# Side-chain changes at the interface between an antibody Fv and a haloarchaeal cupredoxin-like domain

## The target and its site

The target is an EfeO-type cupredoxin-like domain-containing protein from Halorubrum. Cupredoxin-like domains are compact β-sandwich folds.

Target sequence: MKRREYLGCVSIMSVTMLSGCSGLDAEESGTVRAPDDALHNIDVEQGQTIRVEIDNREGFATDVILEDPGGNDVFNEIVETEGSFTHTAEQSGVFRVIIFPDGTASYEIYIED

The binder is an antibody Fv, with a heavy chain (HC) and a light chain (LC). Residues are numbered sequentially along each chain as shown, not by an antibody scheme.

Starting design: VH: EVQLVESGGGLVQPGGSLRLSCAASEITFKYRSLRWVRQAPGKGLEWVSDIDRKGDTYYADSVKGRFSISRDNSKNTMYLQMSDLRAEDTAVYYCARGPVSSGGRIQVWGQGTTVTVSS VL: DIQMTQSPASLSASVGDRVTISCQASQDIDDYLNWYQHKPGRAPKLLIFDASNLYTGVPSRFSGSGSGTHFTLTISSLQPEDIATYYCLQDYELPFTFGGGTKVEIK

No binder described here has been made or tested in a laboratory: the structures are models, and every effect on binding is a prediction.

The site on the target has three kinds of surface. Its N-terminal stretch, M1 to L7, carries the positive charges of K2, R3 and R4. Acidic residues are scattered across the rest: D37, D63, E67, D73 and D102. Between them lie greasy or aromatic patches, chiefly L39, F60, I98 and F100, with P35 at one edge.

In the starting model, HC CDR1 and CDR2 face D37, E67, D73 and F100. HC CDR3 reaches P35, D63, F100 and D102. The light chain sits mostly over the N-terminal stretch, where LC D91 and LC D50 form salt bridges with R3.

## LC CDR2, HC CDR1 and HC CDR2

Step 1 makes one change, LC N53→L, in CDR2. It is computed to be neutral, and the working design stays as it was. N53 has no steady contact with the target, and neither does L53. The one loss is elsewhere, where LC F96 no longer packs against the target's Y6. With no partner at this position, swapping a polar side chain for a greasy one probably has little to act on.

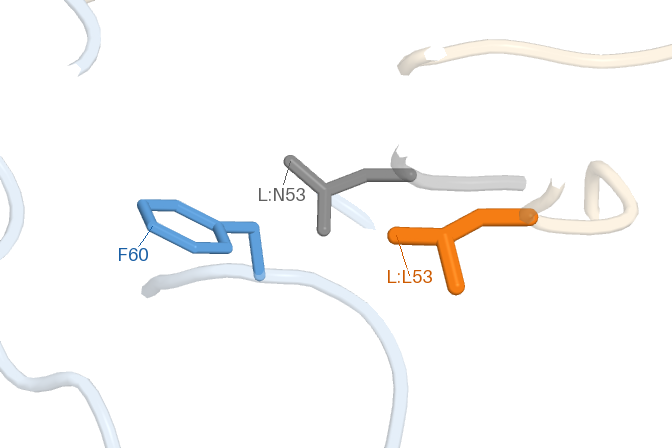
LC N53→L near the target's F60, with the old side chain in gray, the new one in orange and target residues in blue. These views use one predicted model apiece and draw its polar contacts as dashes; a bond that most other predictions lack is treated as absent in the text.

Step 2 turns to HC CDR1 with T28→S, which is computed to be strongly unfavorable against the working design and is not kept. T28 hydrogen-bonds to the target's D37 and packs against D37 and F100. With S28 the model settles on no reliable arrangement, so its contacts cannot be read. Serine keeps the hydroxyl but lacks threonine's methyl group, so lost packing may contribute. The contacts do not fully explain so large an effect from so small a change.

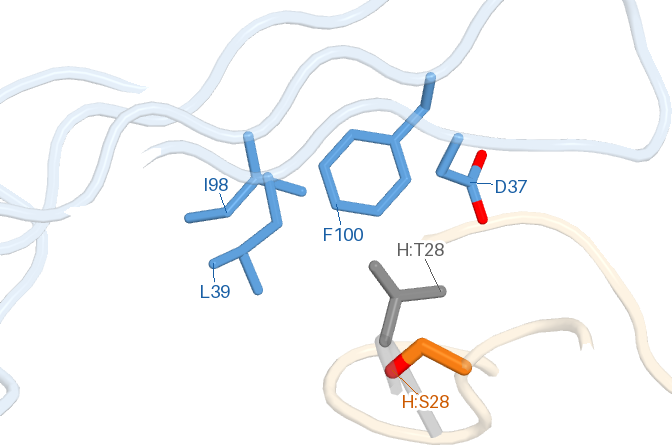
HC T28→S, with the variant laid onto the earlier design's pose, beside target residues D37, L39, I98 and F100.

In step 3 the change is HC R53→W, in CDR2. It is computed to be strongly unfavorable, so R53 stays. R53 forms salt bridges with two target acids, E67 and D73. The tryptophan variant again gives no dependable pose. Tryptophan is large and uncharged, so it cannot replace those salt bridges, which is a likely reason for the loss.

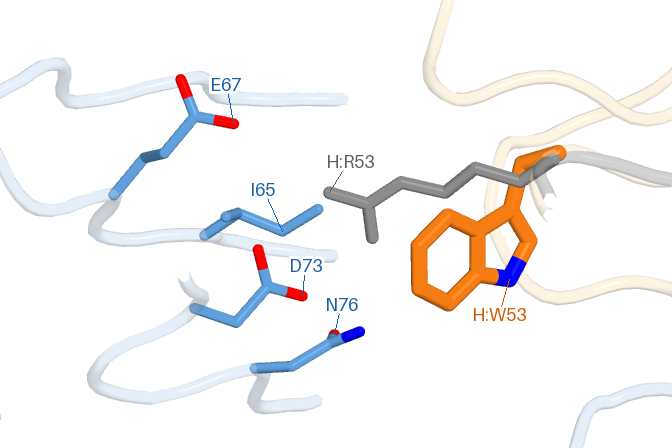
HC R53→W, with the variant laid onto the earlier design's pose, beside target residues I65, E67, D73 and N76.

## LC CDR3 and the middle of HC CDR3

Step 4 tests LC Y92→S, in CDR3, and the effect is computed to be neutral; the working design is unchanged. Y92 hydrogen-bonds to and packs against the target's K2, while its backbone pairs with the backbone of R3. S92 gives up both K2 contacts and keeps the backbone pairing. The predictions suggest that the tyrosine side chain adds little here, perhaps because the backbone link survives without it.

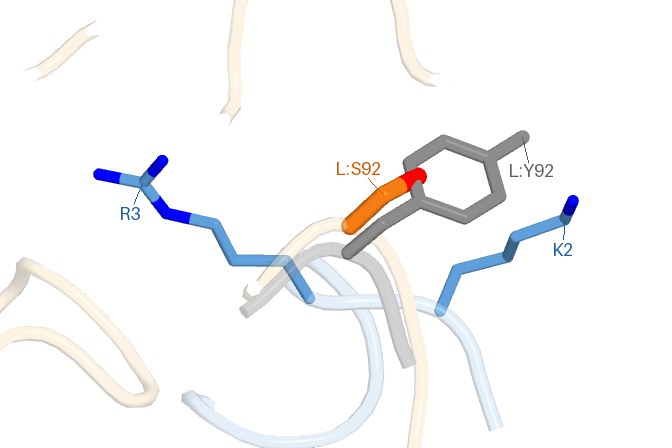
LC Y92→S beside target residues K2 and R3.

Step 5 replaces the smallest residue with a long, charged one: HC G103→R, in CDR3. This is computed to be favorable, and R103 is carried forward into the working design. G103 only grazes the target's R3, Y6 and L7, and R103 has no steady contact at all. Contacts are even lost nearby: HC D50 drops its hydrogen bond to Y6, and HC Y58 no longer packs against M1 or Y6. The contacts therefore do not explain the predicted gain.

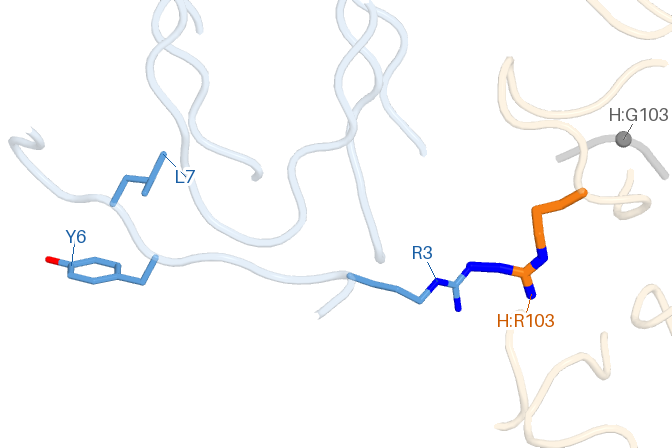
HC G103→R beside target residues R3, Y6 and L7.

## HC CDR1 and CDR2, with partners in other loops

Step 6 combines HC R53→Y + HC V100→I + LC Y55→F. Together they are computed to be unfavorable, and none is kept. In the working design R53 now bridges to D73 alone, and Y53 makes no steady contact. I100 packs against D63 and F100 just as V100 does. F55 keeps the contact of Y55 with A34 and adds P35. HC Y31 also stops packing against E67. The lost salt bridge is the clearest deficit, and tyrosine, like tryptophan, has no positive charge to restore it, but the three effects cannot be separated.

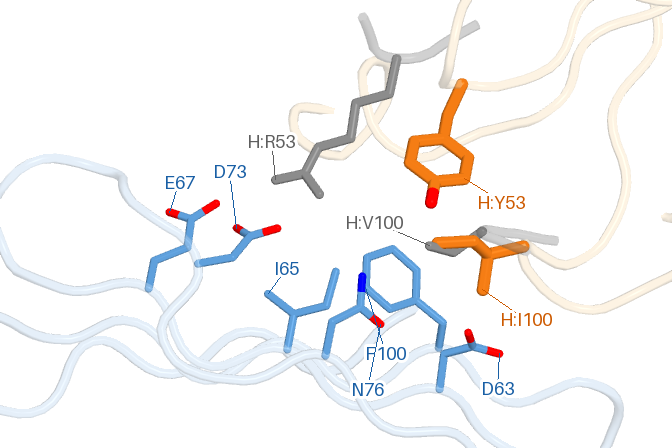
HC R53→Y and HC V100→I beside target residues D63, I65, E67, D73, N76 and F100.

Step 7 brings together HC Y31→F + HC R32→S + HC R105→E. The combination is computed to be strongly unfavorable and is set aside. Beforehand, Y31 packs against I65, E67, I98 and F100 and hydrogen-bonds to E67. R32 forms a salt bridge with D37 and packs against F100, and R105 forms one with D102. Afterwards no pose is reliable enough to show what replaces these contacts. Two positive charges facing target acids disappear, one of them reversed, which plausibly hurts, though no single change can be blamed.

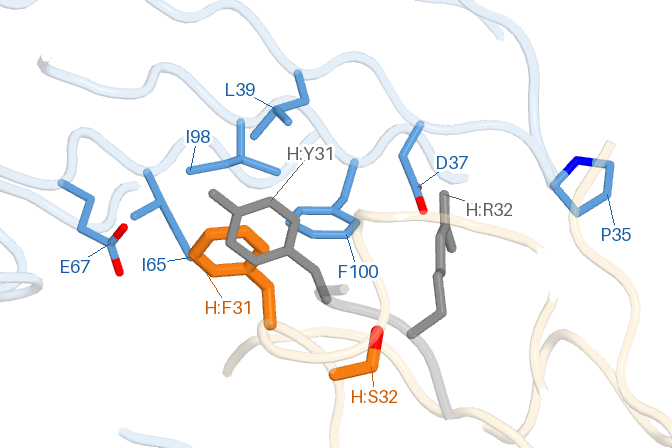
HC Y31→F and HC R32→S beside target residues P35, D37, L39, I65, E67, I98 and F100.

Step 8 joins HC R32→T + HC R53→K + LC D50→G, a set computed to be strongly unfavorable. The working design keeps its original residues. T32 loses both the salt bridge with D37 and the packing on F100. K53 merely brushes N76 where R53 had bridged to D73. LC D50 had only slight contact with F60, and G50 has none that lasts. The two lost salt bridges probably matter most. Lysine keeps the positive charge but, in this model, does not use it on D73.

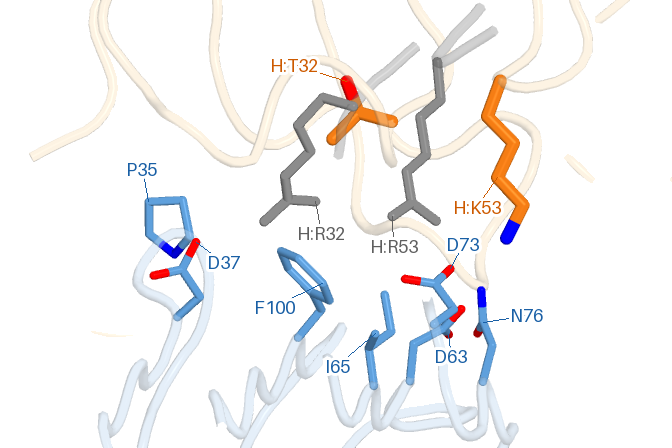
HC R53→K and HC R32→T beside target residues P35, D37, D63, I65, D73, N76 and F100.

Step 9 returns to the same CDR1 position with a single change, HC R32→H. It is computed to be favorable, and H32 joins the working design. The salt bridge with D37 gives way to a hydrogen bond, while packing against F100 remains. Around it, HC T28 packs against L39 instead of F100, HC R53 regains its salt bridge with E67, and LC F49 leaves G59. Histidine is both polar and aromatic, which may suit a spot between an acid and a phenylalanine; serine and threonine offer no ring.

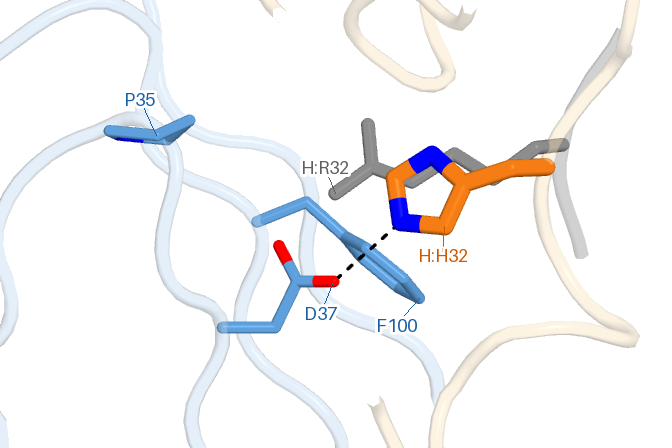
HC R32→H beside target residues P35, D37 and F100.

## HC CDR3, from P35 to D63

Step 10 makes the change HC V108→P, near the end of CDR3. The result is computed to be strongly unfavorable, and V108 is retained. V108 packs against the target's P35, whereas P108 has no steady contact, and the whole pose shifts. New contacts appear: HC Y31 with L39, HC R103 with F60, and a salt bridge from HC R105 to D63. In exchange, HC T28 loses its hydrogen bond to D37 and its packing there. Proline restricts the backbone, so it may force the loop into a less suitable shape.

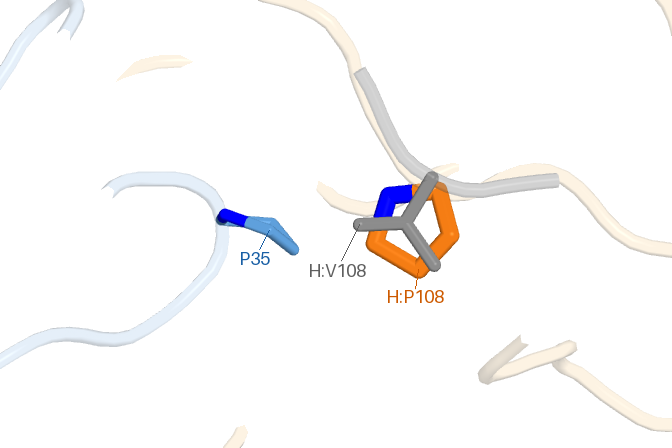
HC V108→P beside the target's P35.

Step 11 enlarges a small polar residue of the same loop, HC S101→H. The change is computed to be neutral and is not carried forward. Both residues hydrogen-bond to D63, and H101 also packs against D63 and I78. The extra contact brings no predicted benefit. Perhaps the shared hydrogen bond is what counts, and serine already supplies it.

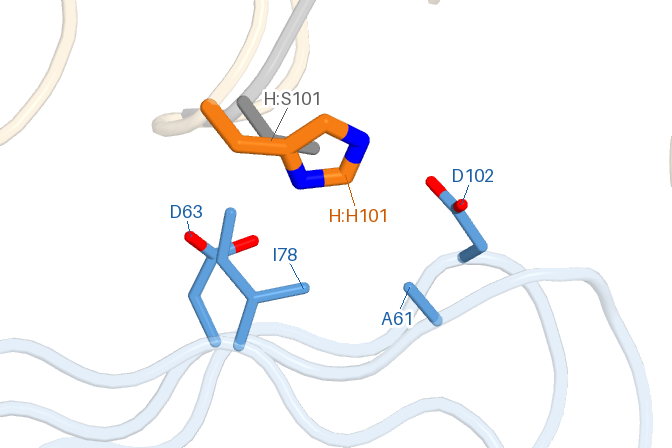
HC S101→H beside target residues A61, D63, I78 and D102.

## HC CDR1 again, alone and with distant changes

In step 12 a single change, HC Y31→G, removes a whole side chain from CDR1. It is computed to be strongly unfavorable, and Y31 stays. Y31 hydrogen-bonds to E67 and packs against E67, I98 and F100. The glycine variant gives no trustworthy pose. Glycine has neither ring nor hydroxyl, so it can supply none of these side-chain contacts, which fits the size of the predicted loss.

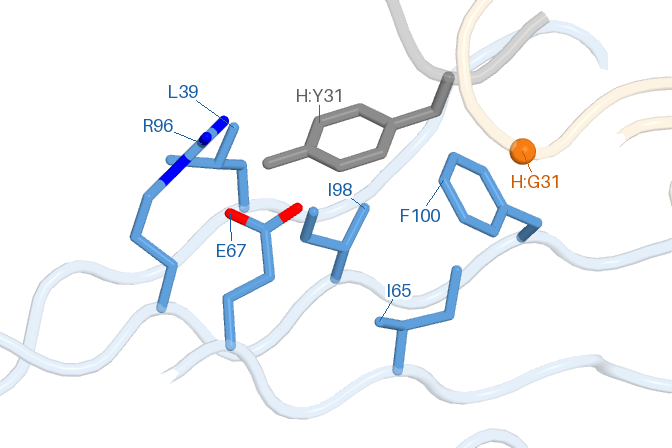
HC Y31→G beside target residues L39, I65, E67, R96, I98 and F100.

Step 13 spreads its changes over three regions: HC T28→D + HC R97→K + LC F49→G. The trio is computed to be strongly unfavorable, and the working design is kept. T28 had hydrogen-bonded to D37 and packed against D37 and L39; D28 holds nothing steadily. K97 only grazes P35, whose backbone R97 had hydrogen-bonded. G49 likewise just touches F60, against which F49 had packed. An aspartate facing D37 brings like charges together, a probable penalty, but the other two losses could contribute as well.

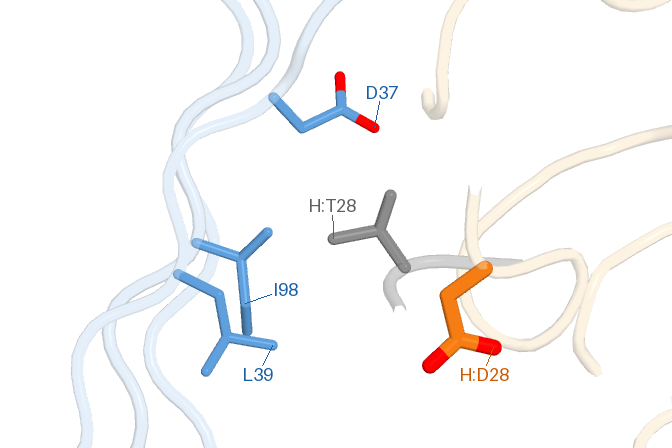
HC T28→D beside target residues D37, L39 and I98.

Step 14 consists of HC H32→N + HC S101→Y + HC Q107→M. These are computed to be strongly unfavorable together, so all three are dropped. Contacts grow in CDR3: Y101 packs against A61, D63, I78 and D102 and hydrogen-bonds to D102, though the bond to D63 is gone, and M107 packs against D102. In CDR1, however, N32 scarcely meets D37 and F100, and HC R53 loses its salt bridge with E67. Asparagine is polar but has no aromatic ring, which may be part of the problem; the shares of the three changes remain unknown.

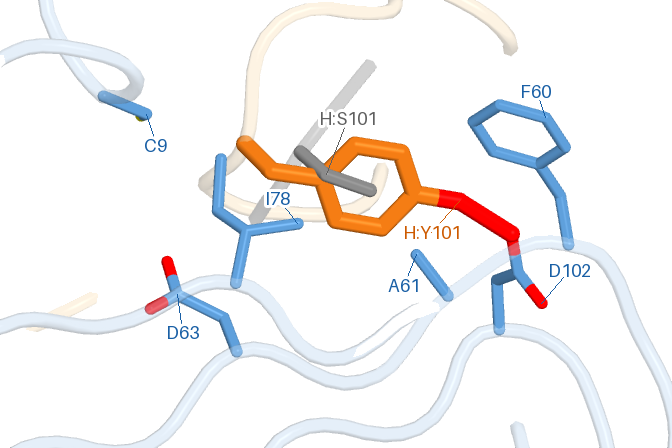
HC S101→Y, with the old binder laid onto the new pose, beside target residues C9, F60, A61, D63, I78 and D102.

Step 15 pairs two heavy-chain changes with one in the light-chain framework: HC I27→M + HC I106→F + LC F49→Y. As a set they are computed to be favorable, and all three enter the working design. M27 touches L39 more lightly than I27 did, and position 106 has no steady contact before or after. Y49 keeps the packing against F60 and adds a side-chain hydrogen bond to that residue's backbone. HC Q107 also begins to pack against P35. The tyrosine hydroxyl offers a plausible source of gain, but the set does not isolate it.

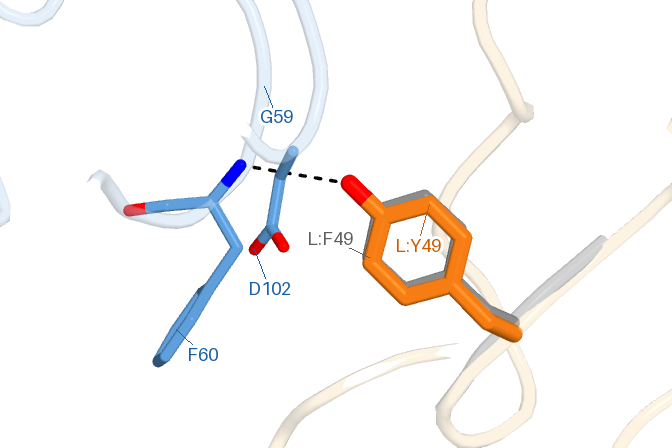
LC F49→Y, with the old binder laid onto the new pose, beside target residues G59, F60 and D102.

## HC CDR3 beside R3

Step 16 is HC S102→R, computed to be unfavorable, and the working design keeps S102. The backbone of S102 hydrogen-bonds to the target's R3. R102 has only a passing contact with D102; the pose shifts, and HC Q107 loses its packing on P35. A bulky, positively charged residue beside R3 may be poorly placed, through size, charge or both.

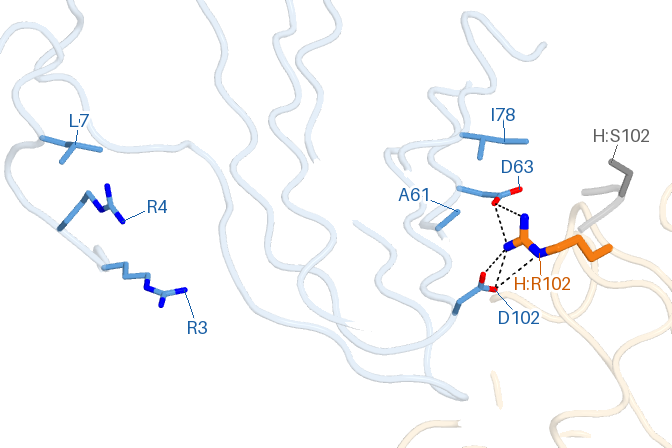
HC S102→R beside target residues R3, R4, L7, A61, D63, I78 and D102.

## The whole interface

The best design overall is the one reached at step 15. It differs from the start by HC I27→M, R32→H, G103→R and I106→F, and by LC F49→Y. Together these changes are computed to be strongly favorable relative to the starting design.

Final design: VH: EVQLVESGGGLVQPGGSLRLSCAASEMTFKYHSLRWVRQAPGKGLEWVSDIDRKGDTYYADSVKGRFSISRDNSKNTMYLQMSDLRAEDTAVYYCARGPVSSRGRFQVWGQGTTVTVSS VL: DIQMTQSPASLSASVGDRVTISCQASQDIDDYLNWYQHKPGRAPKLLIYDASNLYTGVPSRFSGSGSGTHFTLTISSLQPEDIATYYCLQDYELPFTFGGGTKVEIK

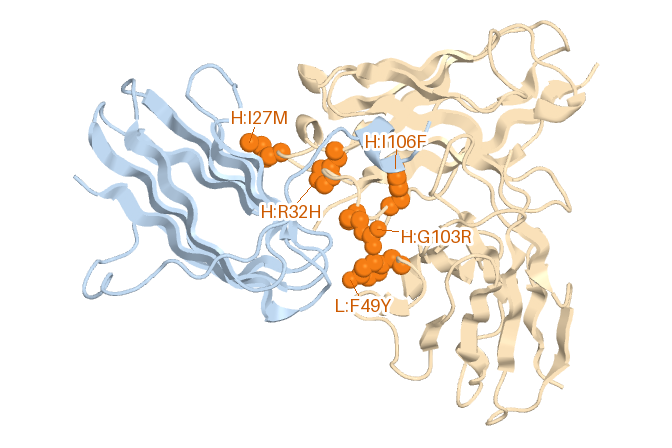
The whole final complex, target in pale blue and binder in pale orange, with the side chains that differ from the start as orange spheres.

## What this target wants from a binder

The predictions favor a heavy chain that answers the target's acids and its aromatic patch together. At HC 31, tyrosine serves both, bonding to E67 and packing against I98 and F100. Removing its side chain is strongly unfavorable, while the phenylalanine version was seen only alongside other changes. At HC 32, histidine is favored over arginine, bonding to D37 while resting on F100. Serine, threonine and asparagine all appeared in unfavorable sets, so the case against each is suggestive.

HC 28 should stay threonine, since even serine is strongly unfavorable; aspartate looks risky beside D37, though it was not tested alone. HC 53 calls for arginine, which bridges E67 and D73 in the final model. Tryptophan fails there by itself, and tyrosine and lysine fail in company.

In HC CDR3, valine at 108 suits P35, and proline should be avoided. S102 is best left small, with its backbone bonded to R3. Position 101 needs little more than a small polar residue reaching D63, and histidine does no better. Arginine at 103 is favored, and in the final model it packs against F60, but the reason for its gain remains unclear.

On the light chain, D91 gives R3 an acidic partner in the final model, though no step tests it. An aromatic residue at LC 49 suits F60, with tyrosine a promising but unisolated choice. LC 53 and LC 92 appear tolerant, so they are poor places to seek large gains. Overall, the predictions favor keeping charges matched to their partners and aromatic rings on the greasy patches, and they give little credit to added contacts alone.